User: The target is glutaredoxin from a Candidatus Fermentithermobacillaceae bacterium: MARIEITIMGSRKIKHRTGCCGSRTQEEVILGYIPSLYRRFGQRRISCRYLDIDDPGAQDYPEVVDAVRRKEISLPVALREGKVIFHGQGTLFKLPDYIQQELEAAGDAGLRTPPQSRREQGRGSE

The starting minibinder is: MRAEEILRKGKLLEKFRQDGKRHYIFLERDEKSGKYYIFLIREKDGRFELLAAKLVDNPEDGFYFLAEYLFNN

Structure prediction before any mutation:
């Protein structure tokens, strides 16, 4: 079963004030946000991970890192299949609907052009 | 009162859908303080609800407040 895999790139060095009660890093906000995606969609259908721009794993996306550093796009950045799907402040708000649409399209794609035999998706799945 | 006034006077920053309901993030500068109000508004069946409002030093902080509000509620 193909799971939707999302990487959310952010930075632990970016801090935001939440009024008089203190500040949170962008890393902390994203790590707190990710469970909301799992609650909505389930870990069977999605996989979502945080990637810091300063972590070694960011080297897997050098063009994205360069674009952020040159300020052509801004963090947070959502990636799927190596491509930027959202960037900037609205990213976290736009992901749930994007994921929902992609999950629905995968169901439609399976109905319109079933790629193969009955082994791909259980007939009893809803 | 407040949602319809915000829709008329505020600056739309983001529009998104969650749980089948349209959501809007608006910004309004508070002239008295020089700070910004950020608003989260939900639309359902043609009705608009103000879900959260916060006075922040800059719009970026408002986005993160709203993200935490929305995804924890």

Reply: All structures and effects on binding here come from prediction, so they are presumably reasonable guesses rather than measurements.

User: Binder E14 touches target G90 and forms a salt bridge with target K94. Does E14→R impair binding?

Reply: Yes, predicted binding is severely impaired. No reliable pose emerges, but arginine probably turns attraction to target K94 into repulsion.

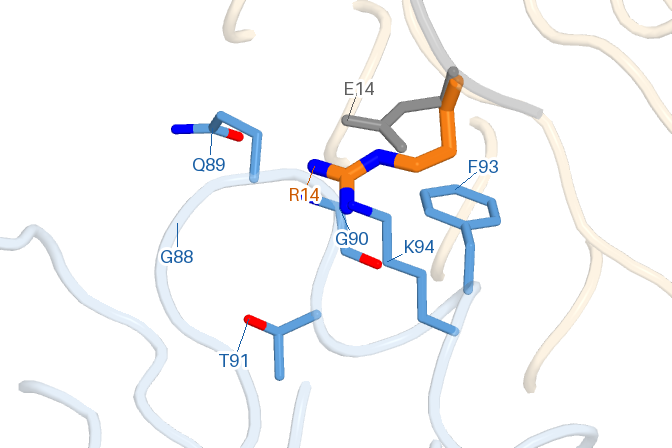
E14→R is overlaid on the earlier pose near target G90 and K94, with the old side chain gray, the new one orange and target residues blue. Here and below, any dashes link polar atoms that lie close in one sampled model; the text follows the consensus of the predictions, so the two can differ.

User: Binder E60 contacts target H16 and Q89, and binder Y64 contacts target H16, Q26 and V29. Is E60→V + Y64→W a worse binder than the start?

Reply: Yes, it is predicted to be worse. Both residues still touch target H16, but hydrogen bonds to target Q89 and Q26 disappear. Either replacement could be responsible.

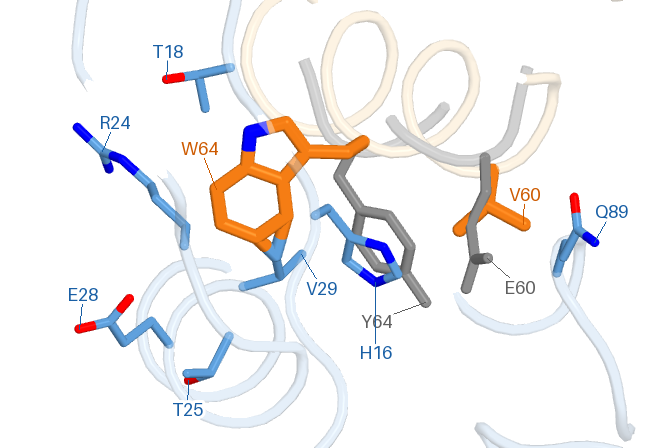
E60→V + Y64→W near target H16, V29 and Q89.

User: Binder K54 grazes target T18, and binder L66 rests against target F93. Which binds more tightly, K54→E + L66→I or the start?

Reply: The start does, by prediction. The mutant has no dependable pose, so contacts cannot explain why.

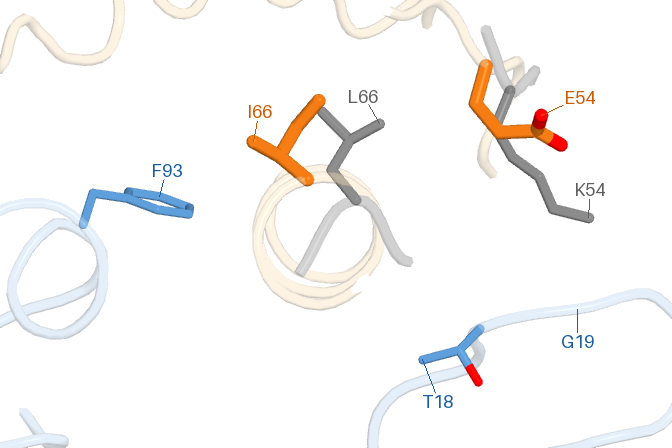
K54→E + L66→I near target T18, G19 and F93.

User: Binder F63 lies against target Q89 and F93. Does F63→M impair binding?

Reply: No, it improves predicted binding and is carried forward. Methionine keeps both partners, and its flexible chain may fit them more comfortably than a rigid ring.

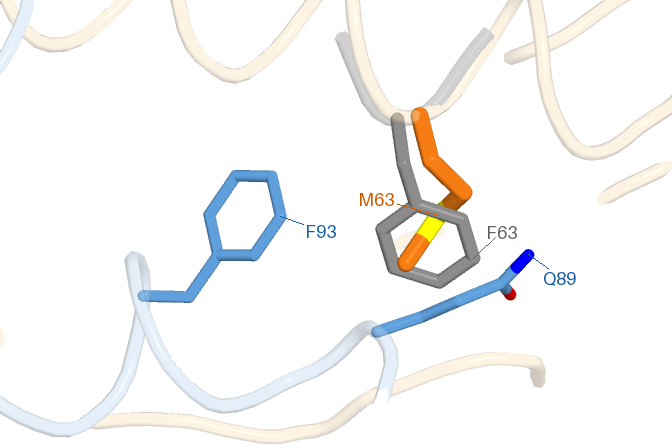
F63→M beside target Q89 and F93.

User: Binder loop residue D57 barely reaches target R17. Is D57→Y worse than the best design so far?

Reply: No, it is predicted to be equivalent, and D57 stays. The pose shifts and tyrosine packs against and hydrogen-bonds to target R17, without evident benefit.

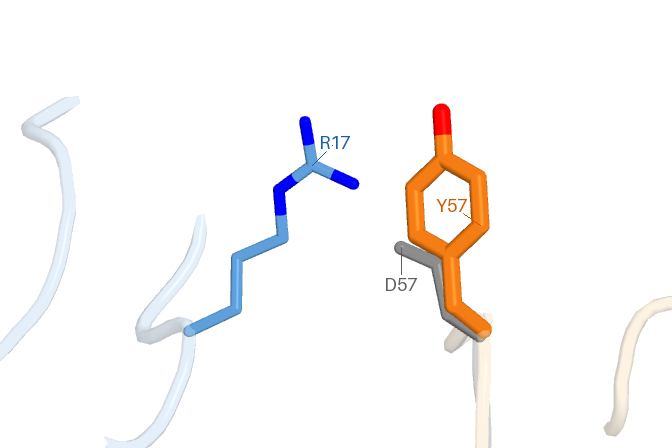
D57→Y beside target R17, with the old binder overlaid on the new pose.

User: Binder K21 has no steady target contact, while binder Y64 hydrogen-bonds to target Q26. Which binds more tightly, K21→L + Y64→F or the best design so far?

Reply: The mutant is predicted to, and both replacements are kept. L21 makes no steady contact either, while F64 packs against target H16, Q26 and V29, suggesting the hydroxyl is dispensable. Binder E68 gains a hydrogen bond to target T18, and binder Q18 leaves target R40. Neither replacement can take sole credit.

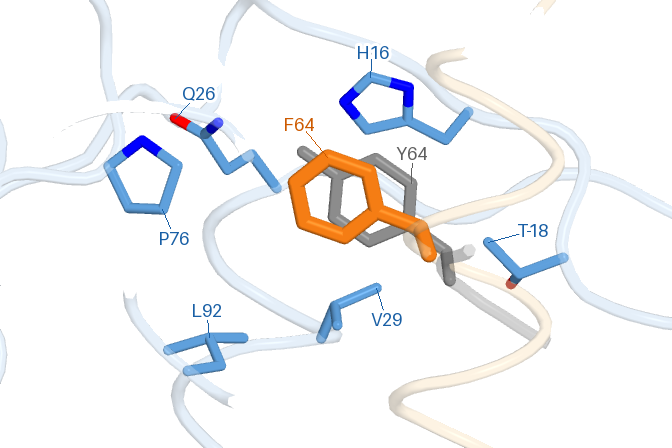
Y64→F among target H16, Q26 and V29.

User: Binder E14 pairs with target K94, and binder A67 touches target F93. Does E14→S + A67→Q impair binding?

Reply: Yes, modelled binding drops sharply. Serine loses the salt bridge, glutamine meets target L92 and F93, and binder E68 loses contacts with target T18 and R24. The missing charge or a polar group in a greasy patch could be to blame.

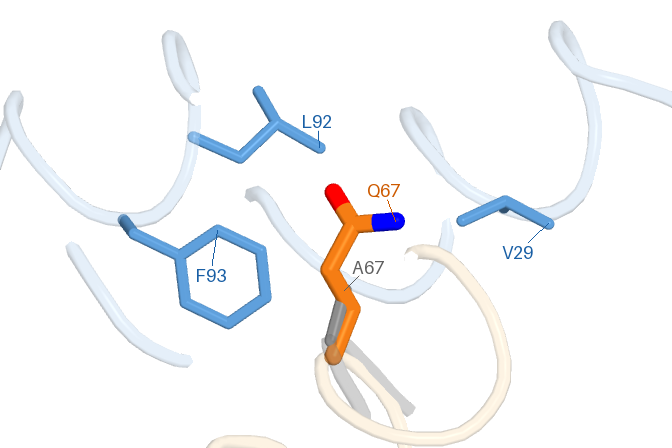
A67→Q near target V29, L92 and F93.

User: Is L66→I alone, where the binder's second helix meets target F93, worse than the best design so far?

Reply: Yes, it is predicted to be far worse. Isoleucine still touches target F93, so contacts don't explain it. Branching near the backbone may suit this site poorly.

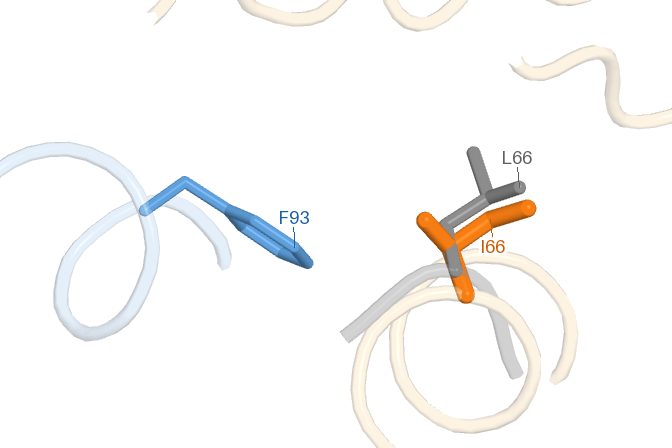
L66→I beside target F93.

User: Binder loop residue D19 forms a salt bridge with target R40. Which binds more tightly, D19→E or the best design so far?

Reply: Neither; the predictions look equivalent, and D19 stays. Glutamate only brushes target R40, suggesting this bridge contributes little.

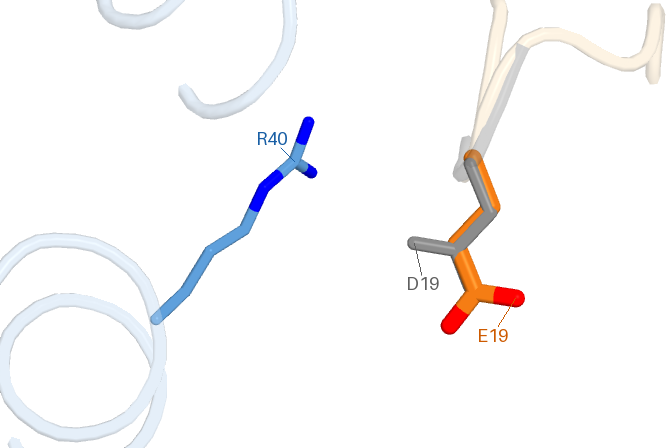
D19→E beside target R40.

User: Binder L70 also leans on target F93. Does L70→A impair binding?

Reply: Yes, expected binding is much weaker. Alanine makes no steady contact, and binder E68 loses its hydrogen bond to target T18. Leucine's length is probably needed to reach the target's ring.

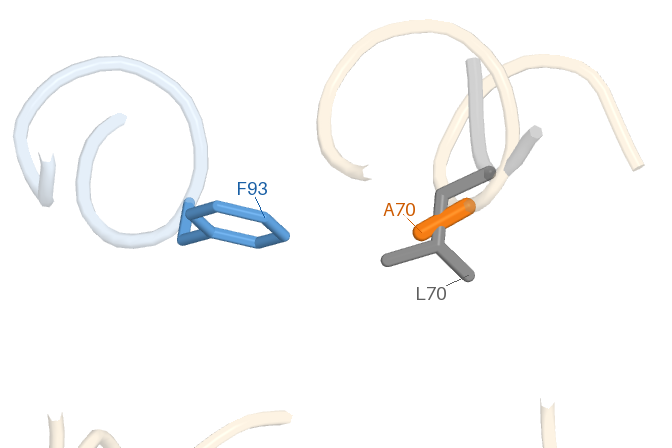
L70→A near target F93.

User: F16, on the binder's first strand, contacts target F93. Is F16→L worse than the best design so far?

Reply: Yes, far worse in the prediction. Leucine keeps that contact, but the pose shifts. Binder E60 gains a backbone hydrogen bond to target Q89, while contacts with target R17, R40 and D97 are lost. The aromatic ring may help set the binder's orientation.

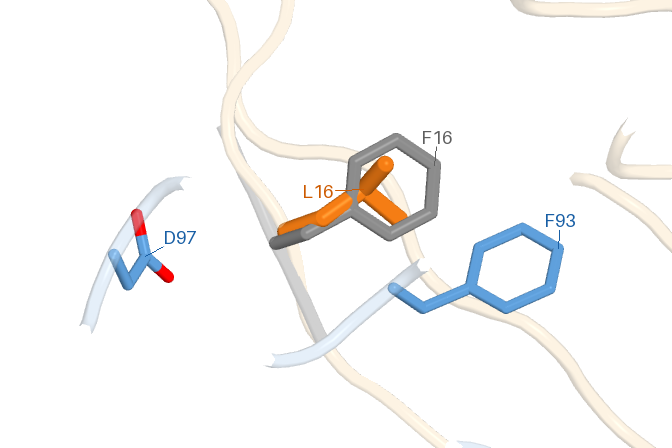
F16→L near target F93 and D97, with the old binder overlaid on the new pose.

User: Binder A67 touches only target F93. Which binds more tightly, A67→V or the best design so far?

Reply: The mutant is predicted to, so V67 is carried forward. It reaches target V29, Y33, L92 and F93, likely filling hydrophobic space that alanine leaves empty.

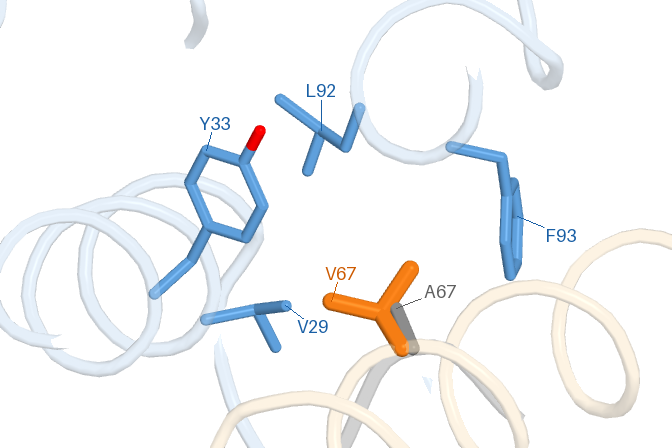
A67→V among target V29, Y33, L92 and F93.

User: Binder E14 bridges to target K94, and binder K54 skims target T18 and G19. Does E14→P + K54→E impair binding?

Reply: Yes, computed binding suffers greatly. Proline touches only target G90, E54 has no steady contact, and binder N72 leaves target G32. Proline removes the salt bridge and may distort the strand, though its effect isn't isolated.

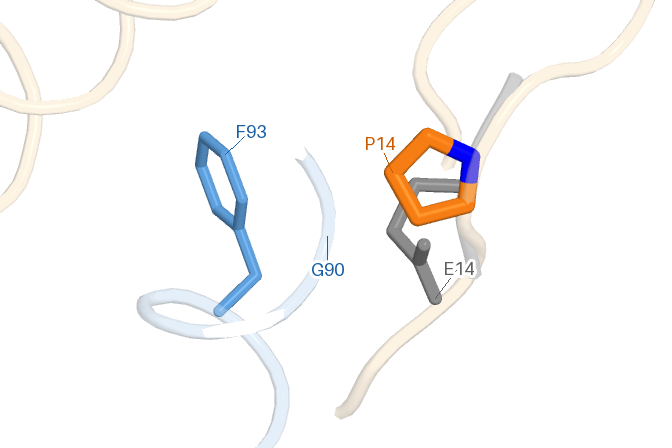
E14→P near target G90 and F93, with the old binder overlaid on the new pose.

User: Is E14→Y, replacing that same partner of target K94, worse than the best design so far?

Reply: Yes, it is predicted to be much worse. Tyrosine touches target Q89, G90 and K94 and hydrogen-bonds to the G90 backbone, while packing on target R24 and G32 is lost. The new contacts apparently cannot replace the charge pair.

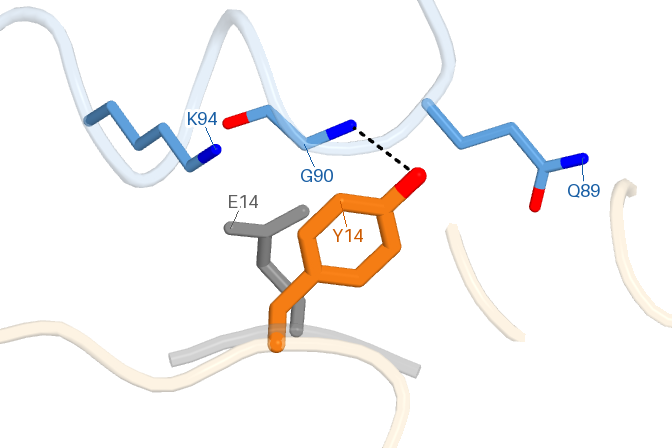
E14→Y beside target Q89, G90 and K94.

User: Binder F71 nestles among target Y33, S36, F93 and P96. Which binds more tightly, F71→R or the best design so far?

Reply: The best design so far, by a wide predicted margin. Arginine abandons that patch, hydrogen-bonds to the backbone of target G32 and approaches target R24. Lost packing and charge repulsion probably outweigh a new salt bridge between binder D57 and target R17.

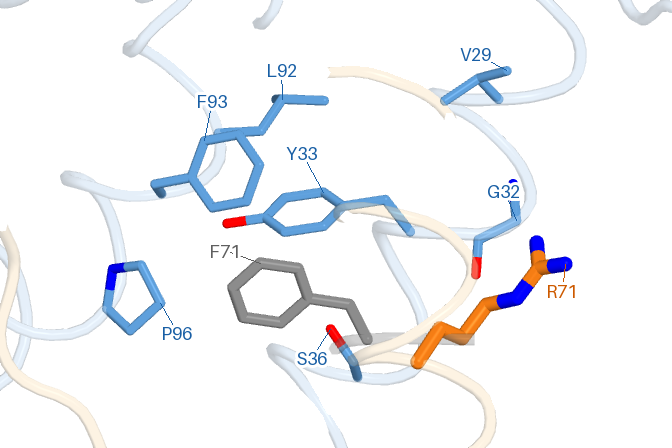
F71→R near target G32, Y33, S36, F93 and P96.

User: Binder D61 hydrogen-bonds to target H16 and the backbone of target R17. Does D61→R impair binding?

Reply: Yes, predicted binding falls steeply. Arginine lies against target H16 and T18 but makes neither bond. This target loop seems to prefer a short hydrogen-bond acceptor.

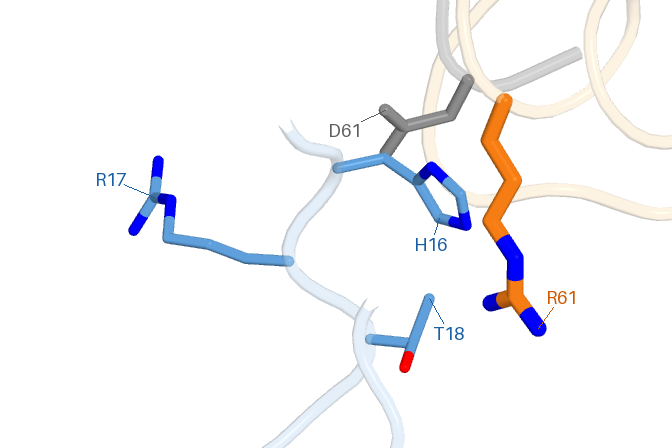
D61→R beside target H16, R17 and T18.

User: Binder M63 touches target Q89 and F93, and binder F64 touches target H16, Q26 and V29. Is M63→F + F64→Y worse than the best design so far?

Reply: No, it is predicted to be equivalent, so M63 and F64 stay. The restored residues keep those partners, tyrosine regains its hydrogen bond to target Q26, and binder D57 pairs with target R17. With binder L21 and V67 present, either combination seems adequate.

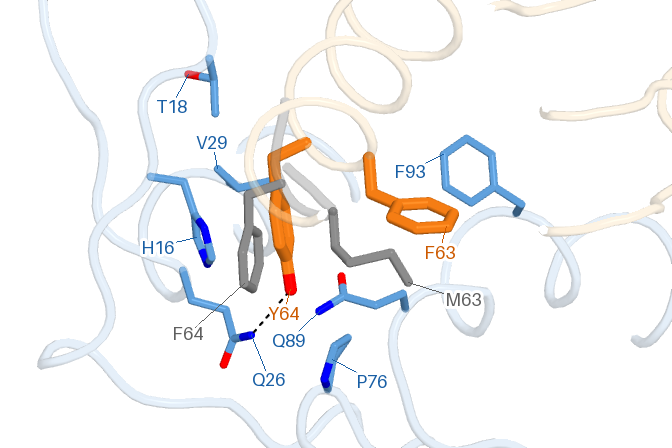
M63→F + F64→Y near target H16, Q26, Q89 and F93.

User: Binder K54 grazes target T18 and G19, and binder L66 meets target F93. Which binds more tightly, K54→S + L66→A or the best design so far?

Reply: The best design so far is predicted to bind far more tightly. Serine has no steady contact. Alanine still touches target F93 but may cover it less well, though either replacement could contribute.

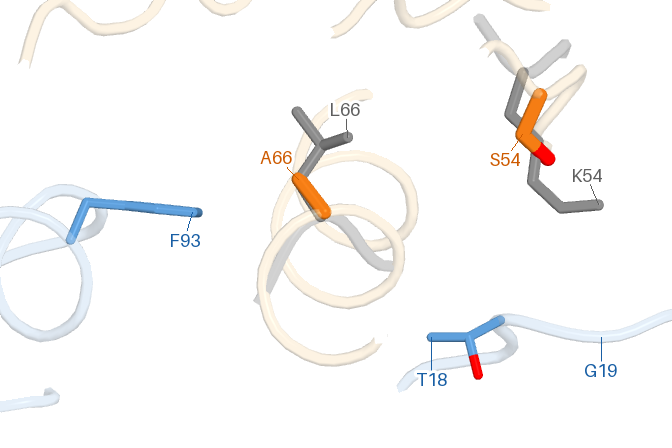
K54→S + L66→A near target T18, G19 and F93.

User: Binder M63 spans target Q89 and F93. Does M63→A impair binding?

Reply: Yes, modelled binding is greatly impaired. Alanine retains only target Q89, apparently too short to reach target F93 as methionine and phenylalanine do.

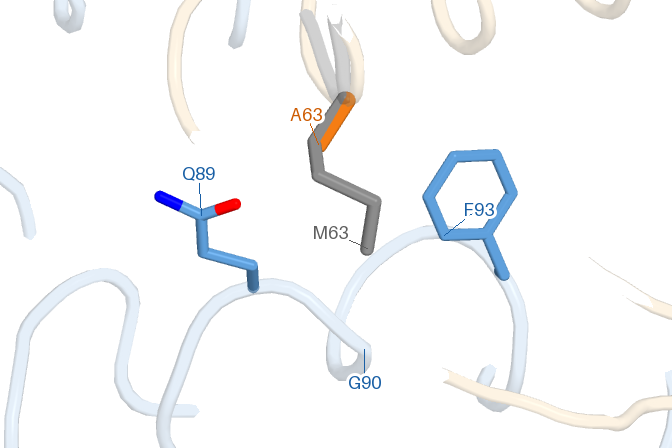
M63→A near target Q89, G90 and F93.

User: Which design is best overall?

Reply: It carries K21→L + F63→M + Y64→F + A67→V, has a confidently modelled interface and is predicted to bind far better than the start: MRAEEILRKGKLLEKFRQDGLRHYIFLERDEKSGKYYIFLIREKDGRFELLAAKLVDNPEDGMFFLVEYLFNN

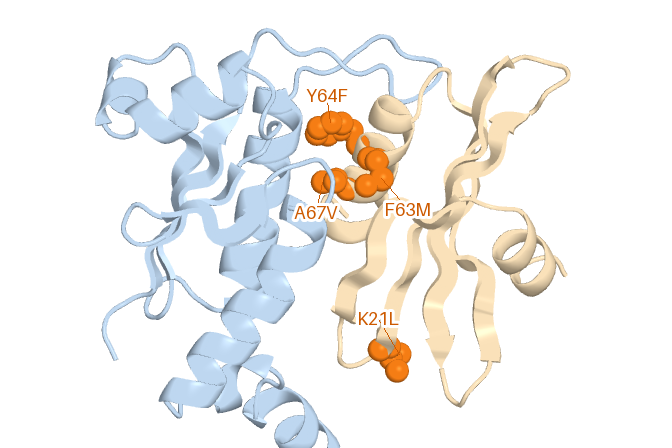
The final complex, with the target pale blue, the binder pale orange and side chains that differ from the start as orange spheres.

User: What does this target want from a binder?

Reply: The predictions favor a hydrophobic enclosure around target F93. On the binder, that means phenylalanine at 16 and 71, leucine at 66 and 70, methionine or phenylalanine at 63, and valine at 67, which also reaches target V29, Y33 and L92. Phenylalanine or tyrosine at binder position 64 covers target H16, Q26 and V29.

They also favor acidic anchors, with binder E14 facing target K94 and binder D61 facing target H16 and R17. Binder E68 pairs with target R24, though no mutant tests it directly, and binder loop positions 19 and 57 appear more tolerant.

The predictions argue against removing the charge at binder position 14, putting arginine at 61 or 71, or trimming 63 or 70 to alanine. Shape seems to matter as well as hydrophobicity, since even F16→L and L66→I carry large predicted costs.